The starting design is an 86-residue minibinder that lays a beta sheet and its loops against the helices of its target, a four-helix bundle copper-binding protein.

Target sequence: MHTQEMIAAHPHVQGNVNEALLRCIDLCHDCAQACTACADACLGEKGVSELIQCIRLNLDCADLCNASAGIGSRRTGSNQEVMKRVLEACAEACRVCAEECGKHATRHNHCRICADACRACEDACTRAIGTIKVAMH

Starting binder sequence: DPDIYNVELDGKKYVAILYGKGYYYRFYYLYDKNDEIKYRVMRNLETGSIRVRGLDGKLKYKLDLNEKDIDKITFEEKMKQAKKVN

Computed backbone of the complex, before any changes:
């Protein structure tokens, strides 16, 4: 992971690193990978018909986590309102995905792994959201 | 960090055994005195936060720390300080 060193080296950061956002970016990358892999693993299960909702929510969560990691990595200029809203959507997607994956966690280890990753990502997104200031106007 | 801890939660003793690692996070099962899994623990190594969930996935206990306190107490003490969620 290069998140910390790339952000610290960015010419506009100048030592002012938002640690909660840094952790959030790292967890979003991890969660997107976990959800992508879990969705594919679900497709390989004999009981795939029972996993359709899990697959769908994994794919939705992966999309939002990828978008969040990308937007959160940008330090040139400002887009704080959009960043806050995408992180809010991402946190909700992680919460819902973890809940669904958790229903299958005993039978499918990949669902347990993904639920854990989603819960960690939800926590990291929520903490990062609390650090974002959005101007009223 | 050890893979195994003896911890206390809500006045009861458990063995915490690491089962998963994520970025900044560690995940443990809590085994009761009968060697049965009772809870899953999500520990944040950077903030010191603790989240304890039942096997049903519902949050049962939590702890959040002030930044100055994060490194001053052990994981075992953090587990002791975790509070029941209403």
């Amino acid at each position: 992971m290069h998140t910390q060193e790339m952000i610290a080296a960015h010419p506009h950061v100048q030592g002012n690193v938002n640690e909660a956002l840094l952790r959030c970016i790292d967890l979003c990358h991890d969660c997107a990978q976990a959800c992508t892999a879990c969705a594919d693993a679900c497709l390989g299960e004999k009981g795939v018909s029972e996993l359709i909702q899990c697959i769908r929510l994994n794919l939705d969560c992966a999309d939002l986590c990828n978008a969040s990691a990308g937007i959160g990595s940008r330090r040139t200029g400002s887009n704080q309102e959009v960043m806050k809203r995408v992180l809010e959507a991402c946190a909700e997607a992680c919460r819902v995905c973890a809940e669904e994956c958790g229903k299958h966690a005993t039978r499918h280890n990949h669902c347990r792994i993904c639920a854990d990753a989603c819960r960690a990502c939800e926590d990291a997104c929520t903490r990062a959201i609390g650090t974002i200031k959005v101007a009223m106007h | 960090d050890p893979d195994i801890y003896n911890v206390e939660l809500d006045g009861k003793k458990y063995v915490a055994i690491l089962y998963g690692k994520g970025y900044y996070y560690r995940f443990y099962y809590l085994y009761d005195k009968n060697d049965e899994i009772k809870y899953r623990v999500m520990r944040n190594l950077e903030t010191g936060s603790i989240r304890v969930r039942g096997l049903d996935g519902k949050l049962k206990y939590k702890l959040d720390l002030n930044e100055k306190d994060i490194d001053k107490i052990t994981f075992e003490e953090k587990m002791k300080q975790a509070k029941k969620v209403n």

Binder residues Y25, F27 and M42 together cover target L27, D116, R119, A120 and D123. The binder's Y19, Y24 and Y25 hydrogen-bond to target D116, D26 and D123, respectively, while its R51 and D64 form salt bridges with target D123 and R127. All structures and effects on binding described here come from calculation, not experiment. Each round alters the current lead, the best design so far, which at first is the starting design.

Round 1. Binder M42, on strand 4, rests against target R119 and A120. What does M42->F do?

Prediction: The modelled interaction gets much weaker, and no reliable pose emerges. A rigid ring may fit poorly where the flexible methionine lies.

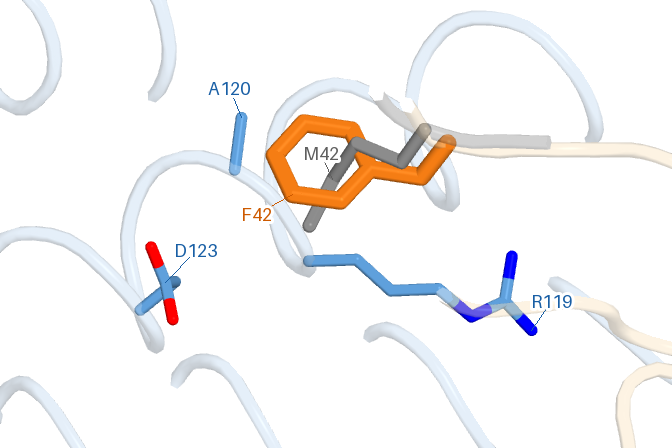
M42->F beside target R119, A120 and D123, with the old side chain gray, the new one orange and target residues blue. In every panel, a dashed line is a polar contact in that particular model; the text goes by what most predictions agree on, which may be fewer bonds.

Round 2. How does M42->L fare against the same target pair, R119 and A120?

Prediction: It is strongly disfavored by the calculation, which cannot place the binder with confidence. Leucine is hydrophobic and close to methionine in size, so shape probably matters here.

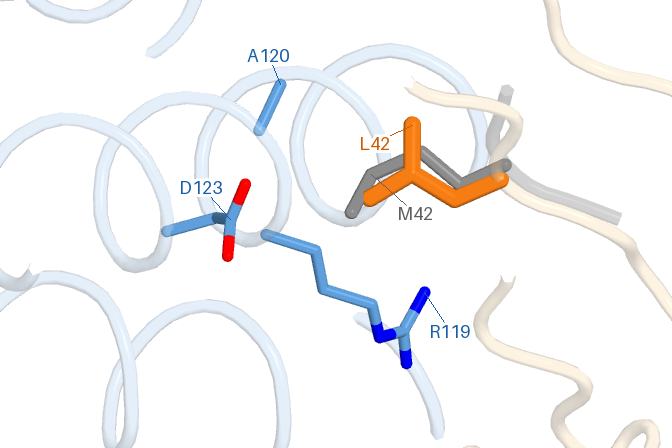
M42->L with target R119, A120 and D123.

Round 3. M42->D puts an acid where methionine touches target R119 and A120. What follows?

Prediction: The variant is a far poorer predicted binder, with an uncertain pose. Aspartate could in principle pair with arginine, but it may be too short and polar to replace methionine's packing.

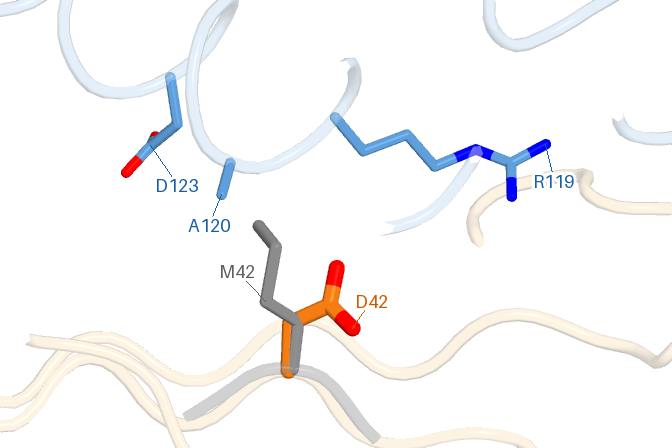
M42->D laid onto the earlier design's pose, near target R119, A120 and D123.

Round 4. Binder E46 sits in a loop against target R23. What is the effect of E46->L?

Prediction: The predicted effect is strongly negative, and the new contacts cannot be assigned. Losing a negative charge beside an arginine is one plausible cause.

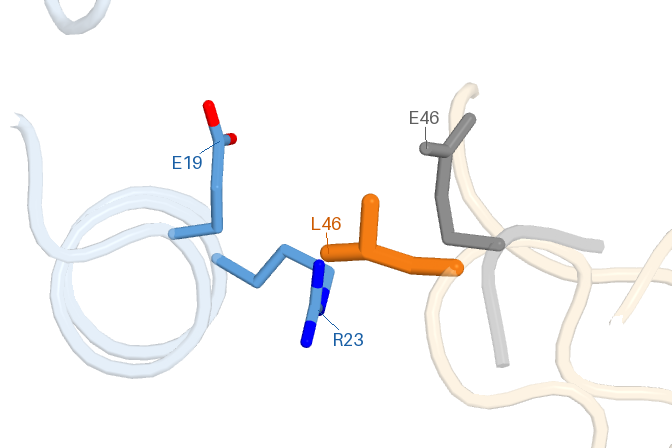
E46->L overlaid on the earlier pose, with target E19 and R23.

Round 5. What happens when M42->W brings the largest side chain to the contact with target R119 and A120?

Prediction: The modelled interface deteriorates sharply, leaving no dependable arrangement. The indole may be unable to follow the surface as methionine does.

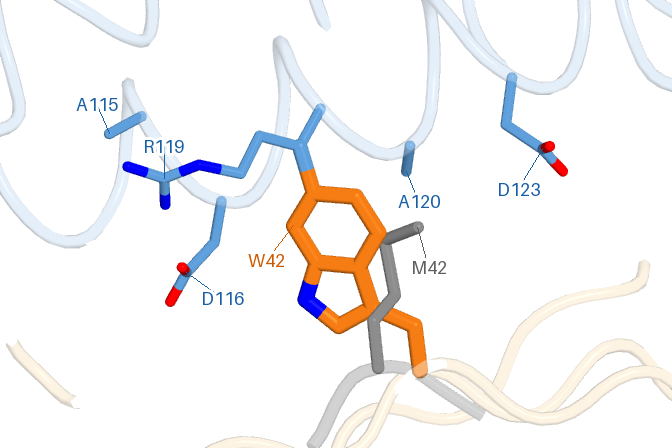
M42->W among target A115, D116, R119, A120 and D123.

Round 6. Binder R53, on strand 5, lies against target R119, with their positive charges close together. How does R53->Y compare?

Prediction: The modelled interaction gets much stronger, and this variant becomes the current lead. Y53 still leans on target R119, probably keeping the packing while relieving repulsion. Elsewhere, binder R40 and N44 gain hydrogen bonds to target T106 and D123, respectively, and binder E46 forms a salt bridge with target R127. Binder Y23 leaves target M1 and D30, and binder Y24 loses its hydrogen bond to target D26.

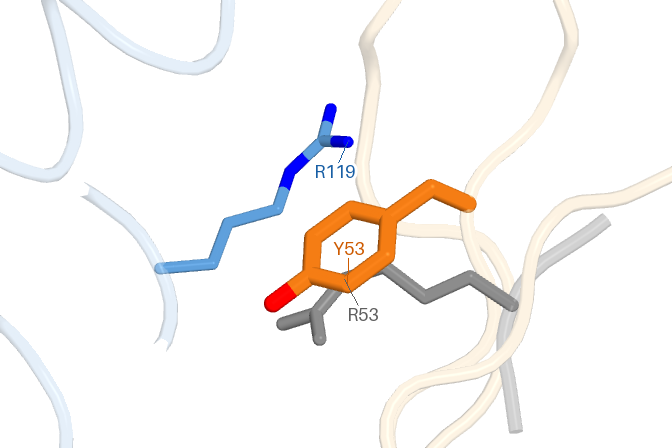
R53->Y next to target R119.

Round 7. In the current lead, binder N44 on strand 4 hydrogen-bonds to target D123. What does N44->S change?

Prediction: This is a poorer predicted binder. S44 makes no lasting target contact, perhaps because it is too short to reach the aspartate. Binder Y24 gains a hydrogen bond to target D26 and contact with target L27, which evidently do not compensate.

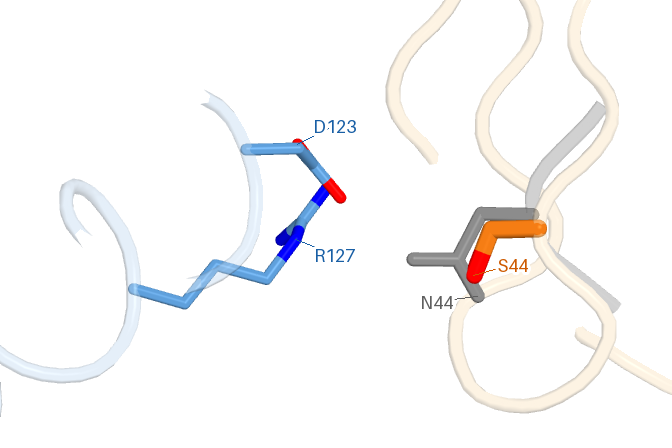
N44->S with target D123 and R127.

Round 8. Binder F27, on strand 3, touches target D116, and binder N44 bonds to target D123. What comes of combining F27->E and N44->R?

Prediction: The calculation strongly disfavors the pair and settles on no trustworthy pose. Glutamate may be repelled by target D116, and arginine may crowd its site, but their effects cannot be separated.

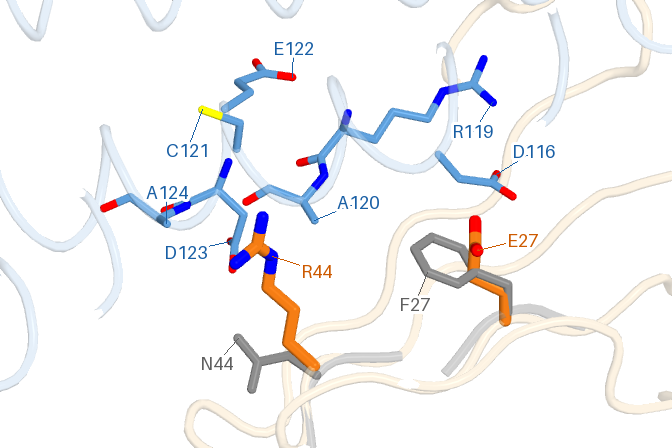
F27->E and N44->R laid onto the earlier pose, near target D116, R119, A120 and D123.

Round 9. With Y53 in place, binder M42 still meets target R119 and A120. How does M42->I perform?

Prediction: The modelled interaction becomes far weaker, and the binder's placement is unclear. As with leucine, a branched chain seems a poor substitute for a slender one.

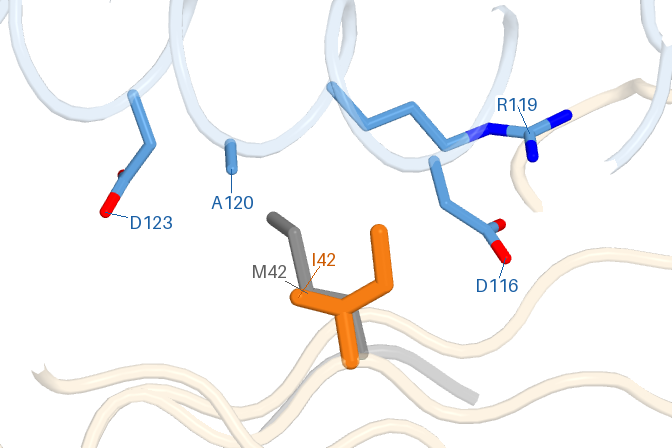
M42->I beside target D116, R119, A120 and D123.

Round 10. Binder G57, on strand 6, hydrogen-bonds through its backbone to target R119. What does adding a side chain with G57->N do?

Prediction: The modelled interface deteriorates greatly. N57 bonds to target R119 and touches target G102, and binder Y23 and Y24 recover the contacts lost in round 6. However, binder Y25, R40 and N44 lose hydrogen bonds to the target's A120 backbone, T106 and D123, respectively. The added bulk may shift the whole sheet, at a cost that outweighs the local gains.

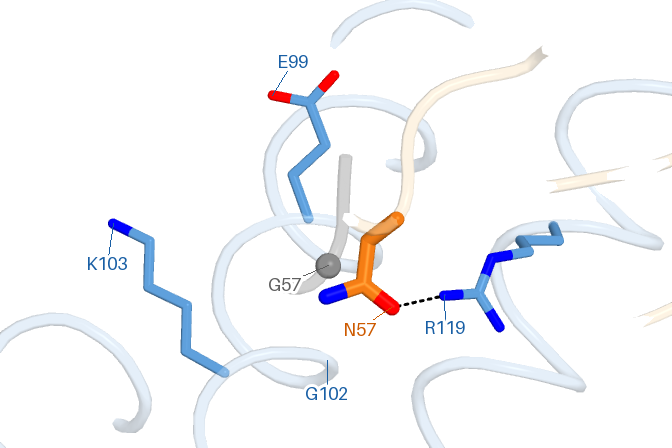
G57->N among target E99, G102, K103 and R119.

Round 11. F27->I replaces the binder ring lying against target D116 with a branched aliphatic group. What is the result?

Prediction: A large negative effect is predicted, with no well-defined complex. Hydrophobicity alone appears insufficient, and the ring's flat face or reach may matter.

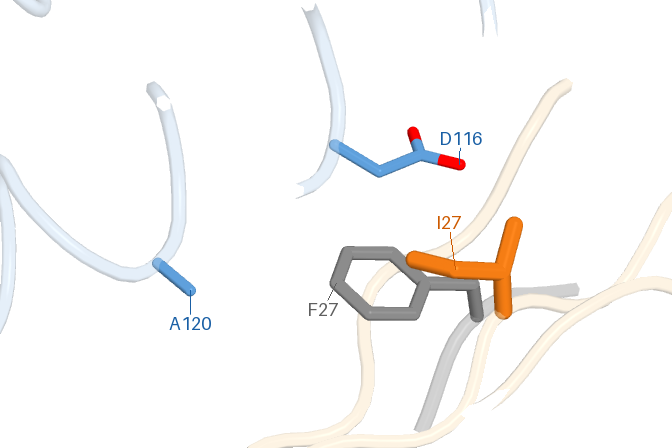
F27->I with target D116 and A120.

Round 12. Binder R40, on strand 4, hydrogen-bonds to target T106, while binder loop residue L55 just grazes target G102 and K103. How do R40->L and L55->F fare together?

Prediction: They give a much poorer predicted binder whose position is unresolved. Loss of arginine's polar contact, the bulk of phenylalanine, or both could be responsible.

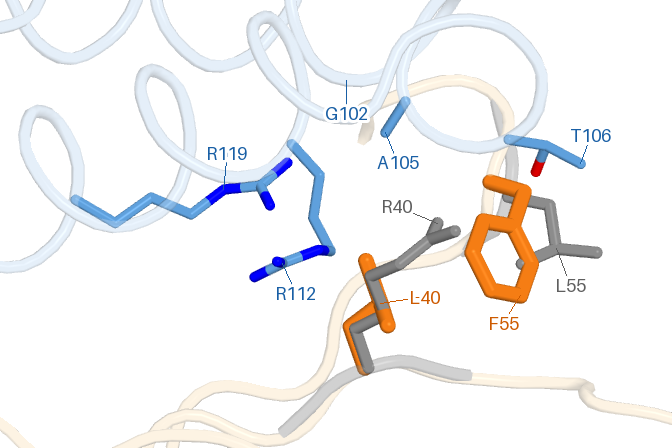
R40->L and L55->F overlaid on the earlier pose, with target G102, A105, T106, R112 and R119.

Round 13. Binder Y25, on strand 3, nestles against target L27, A120 and D123, hydrogen-bonding to D123 and the A120 backbone. What follows from Y25->G?

Prediction: The substitution is heavily disfavored by the calculation, and no credible pose remains. Glycine offers neither ring nor hydroxyl, so it probably removes an anchor and may also loosen the strand.

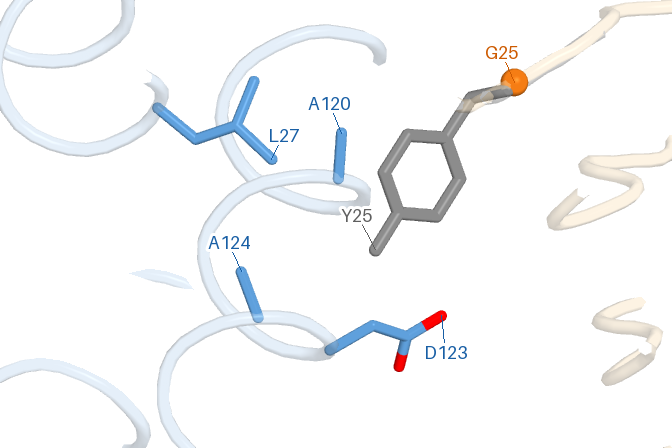
Y25->G beside target L27, A120, D123 and A124.

Round 14. Binder Y19, on strand 2, contacts target R112 and D116 and hydrogen-bonds to the latter. What does Y19->T do?

Prediction: The modelled interface improves greatly, and T19 joins Y53 in the current lead. T19 makes a backbone hydrogen bond with target R112. Binder Y29 now reaches target T106 and R112, and binder Y23 touches target D30, while binder R40 loses its bond to target T106. Threonine suits beta strands, and its smaller size may let neighboring side chains settle against the helices.

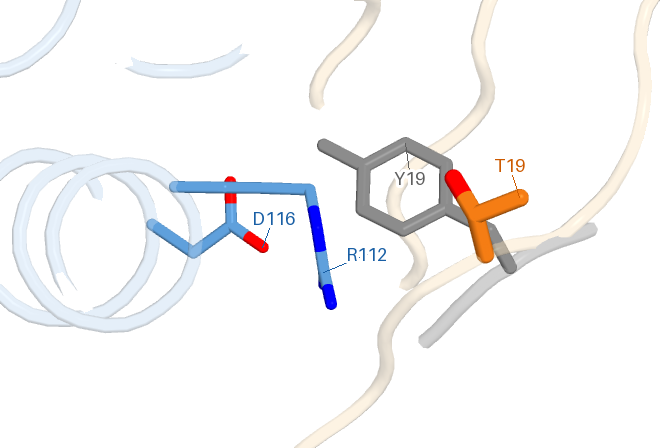
Y19->T with target R112 and D116.

Round 15. M42->Q places a polar chain of similar length where methionine meets target R119 and A120. Which way does the result go?

Prediction: The modelled interaction gets weaker. Q42 stays against target R119 but trades packing on target A120 for a hydrogen bond to its backbone. That bond may not repay the cost of taking an amide out of water.

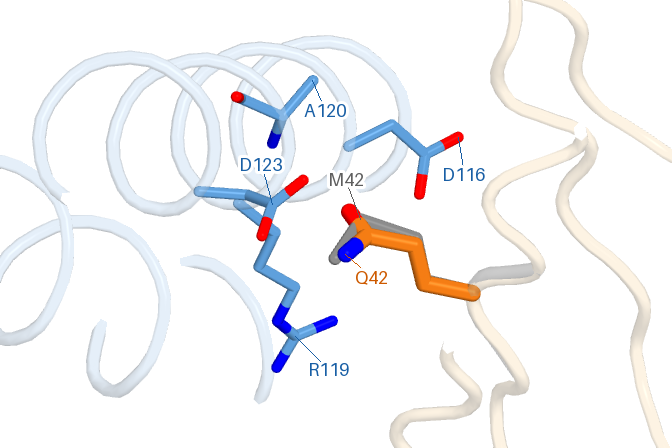
M42->Q near target D116, R119, A120 and D123.

Round 16. Binder R40 now lies against the like-charged target R112 and forms a salt bridge with target D116. What does reversing its charge with R40->E do?

Prediction: The predicted effect is strongly negative, and the pose is too uncertain to read. Any attraction to target R112 is probably outweighed by turning the salt bridge into a repulsion between acids.

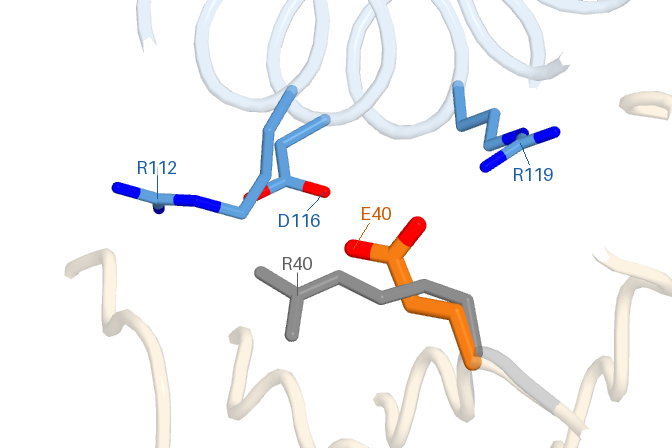
R40->E laid onto the earlier pose, beside target R112, D116 and R119.

Round 17. Binder G22, on strand 2, has no persistent target contact, and binder Y29, on strand 3, rests on target T106 and R112. What happens with G22->I and Y29->W?

Prediction: The variant is a better predicted binder, and both substitutions enter the current lead. I22 meets target D116 and A117, while W29 covers target A105 as well as T106 and R112. Binder Y23 leaves target D30, and binder Y25 loses its bond to the target's A120 backbone. Broader packing likely explains the gain, though neither substitution can be credited alone.

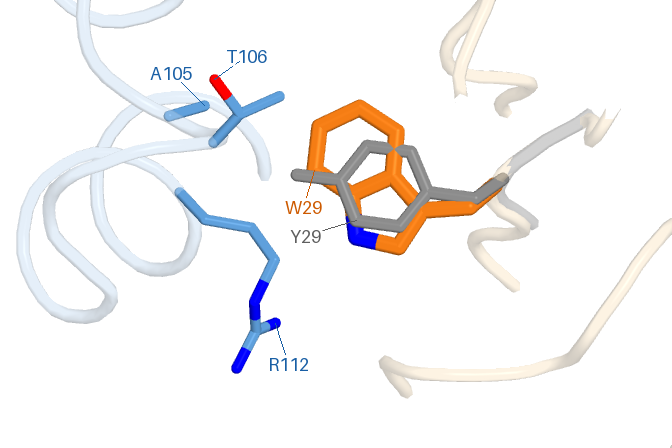
Y29->W with target A105, T106 and R112.

Round 18. In this lead, binder M42 remains against target R119 and A120. How does M42->Y compare?

Prediction: The modelled interface deteriorates. Y42 touches target D116 and R119 and hydrogen-bonds to D116, and binder Y23 gains a hydrogen bond to target D26. Yet position 42 no longer covers target A120, which may matter more than the added bonds.

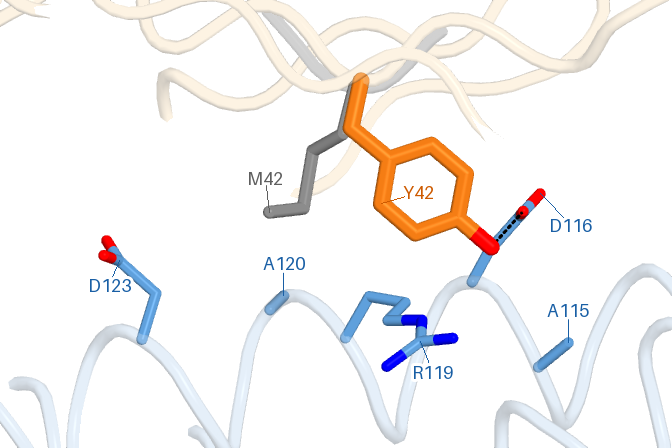
M42->Y among target A115, D116, R119, A120 and D123.

Round 19. Binder Y25 contacts target L27, A120 and D123, with a hydrogen bond to D123, and binder M42 contacts target R119 and A120. What do Y25->N and M42->E do together?

Prediction: The combination is disfavored by the calculation. N25 retains only target A120, and E42 touches target R119 but sits near the like-charged target D123. Binder N44 loses its bond to that aspartate, although binder I22 gains contact with target A120 and binder Y23 bonds to target D26. Reduced packing and repulsion may both contribute.

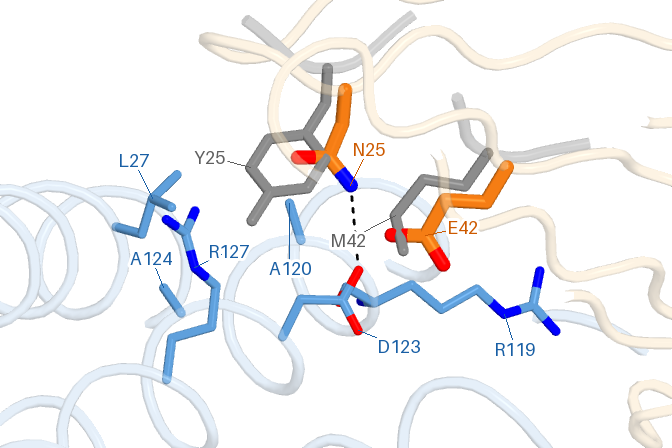
Y25->N and M42->E with target L27, R119, A120, D123, A124 and R127.

The best design overall comes from round 17. It carries Y19->T, G22->I, Y29->W and R53->Y, and is a far better predicted binder than the start, with a confidently modelled interface.

Final binder sequence: DPDIYNVELDGKKYVAILTGKIYYYRFYWLYDKNDEIKYRVMRNLETGSIRVYGLDGKLKYKLDLNEKDIDKITFEEKMKQAKKVN

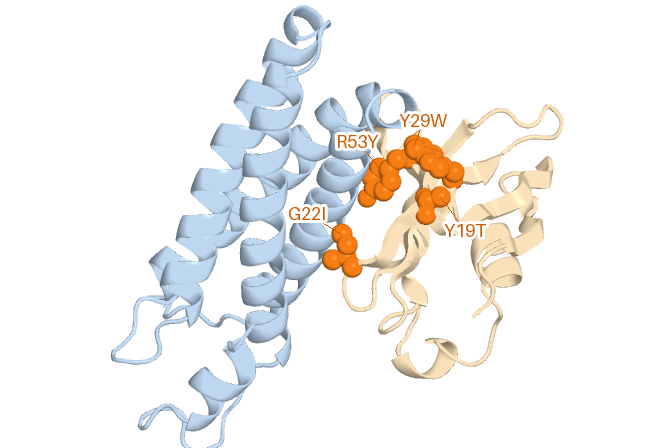
The whole final complex, with the target pale blue, the binder pale orange and side chains that differ from the start as orange spheres.

Against this target, the predictions favor a sheet that packs closely along the helix bearing D116, R119, A120 and D123. On the binder, that means tyrosine at 25 for packing and hydrogen bonding, phenylalanine at 27, and methionine at 42. Methionine outranks every replacement tried, probably because it is flexible, unbranched and nonpolar. Around these, the calculation favors binder R40 paired with target D116, binder N44 bonded to target D123, and the acidic binder E46 near target R23.

The large predicted gains come from a neutral tyrosine at binder position 53, against target R119, and a compact threonine at 19, near target R112. Isoleucine at 22 and tryptophan at 29 are favored as a pair, extending the packing to target A117 and A105.

The predictions argue against placing a charge beside its like without a compensating partner, stripping the rings from binder positions 25 and 27, or replacing binder G57 with the bulkier asparagine. They also suggest that a new hydrogen bond is a poor trade when it displaces existing packing.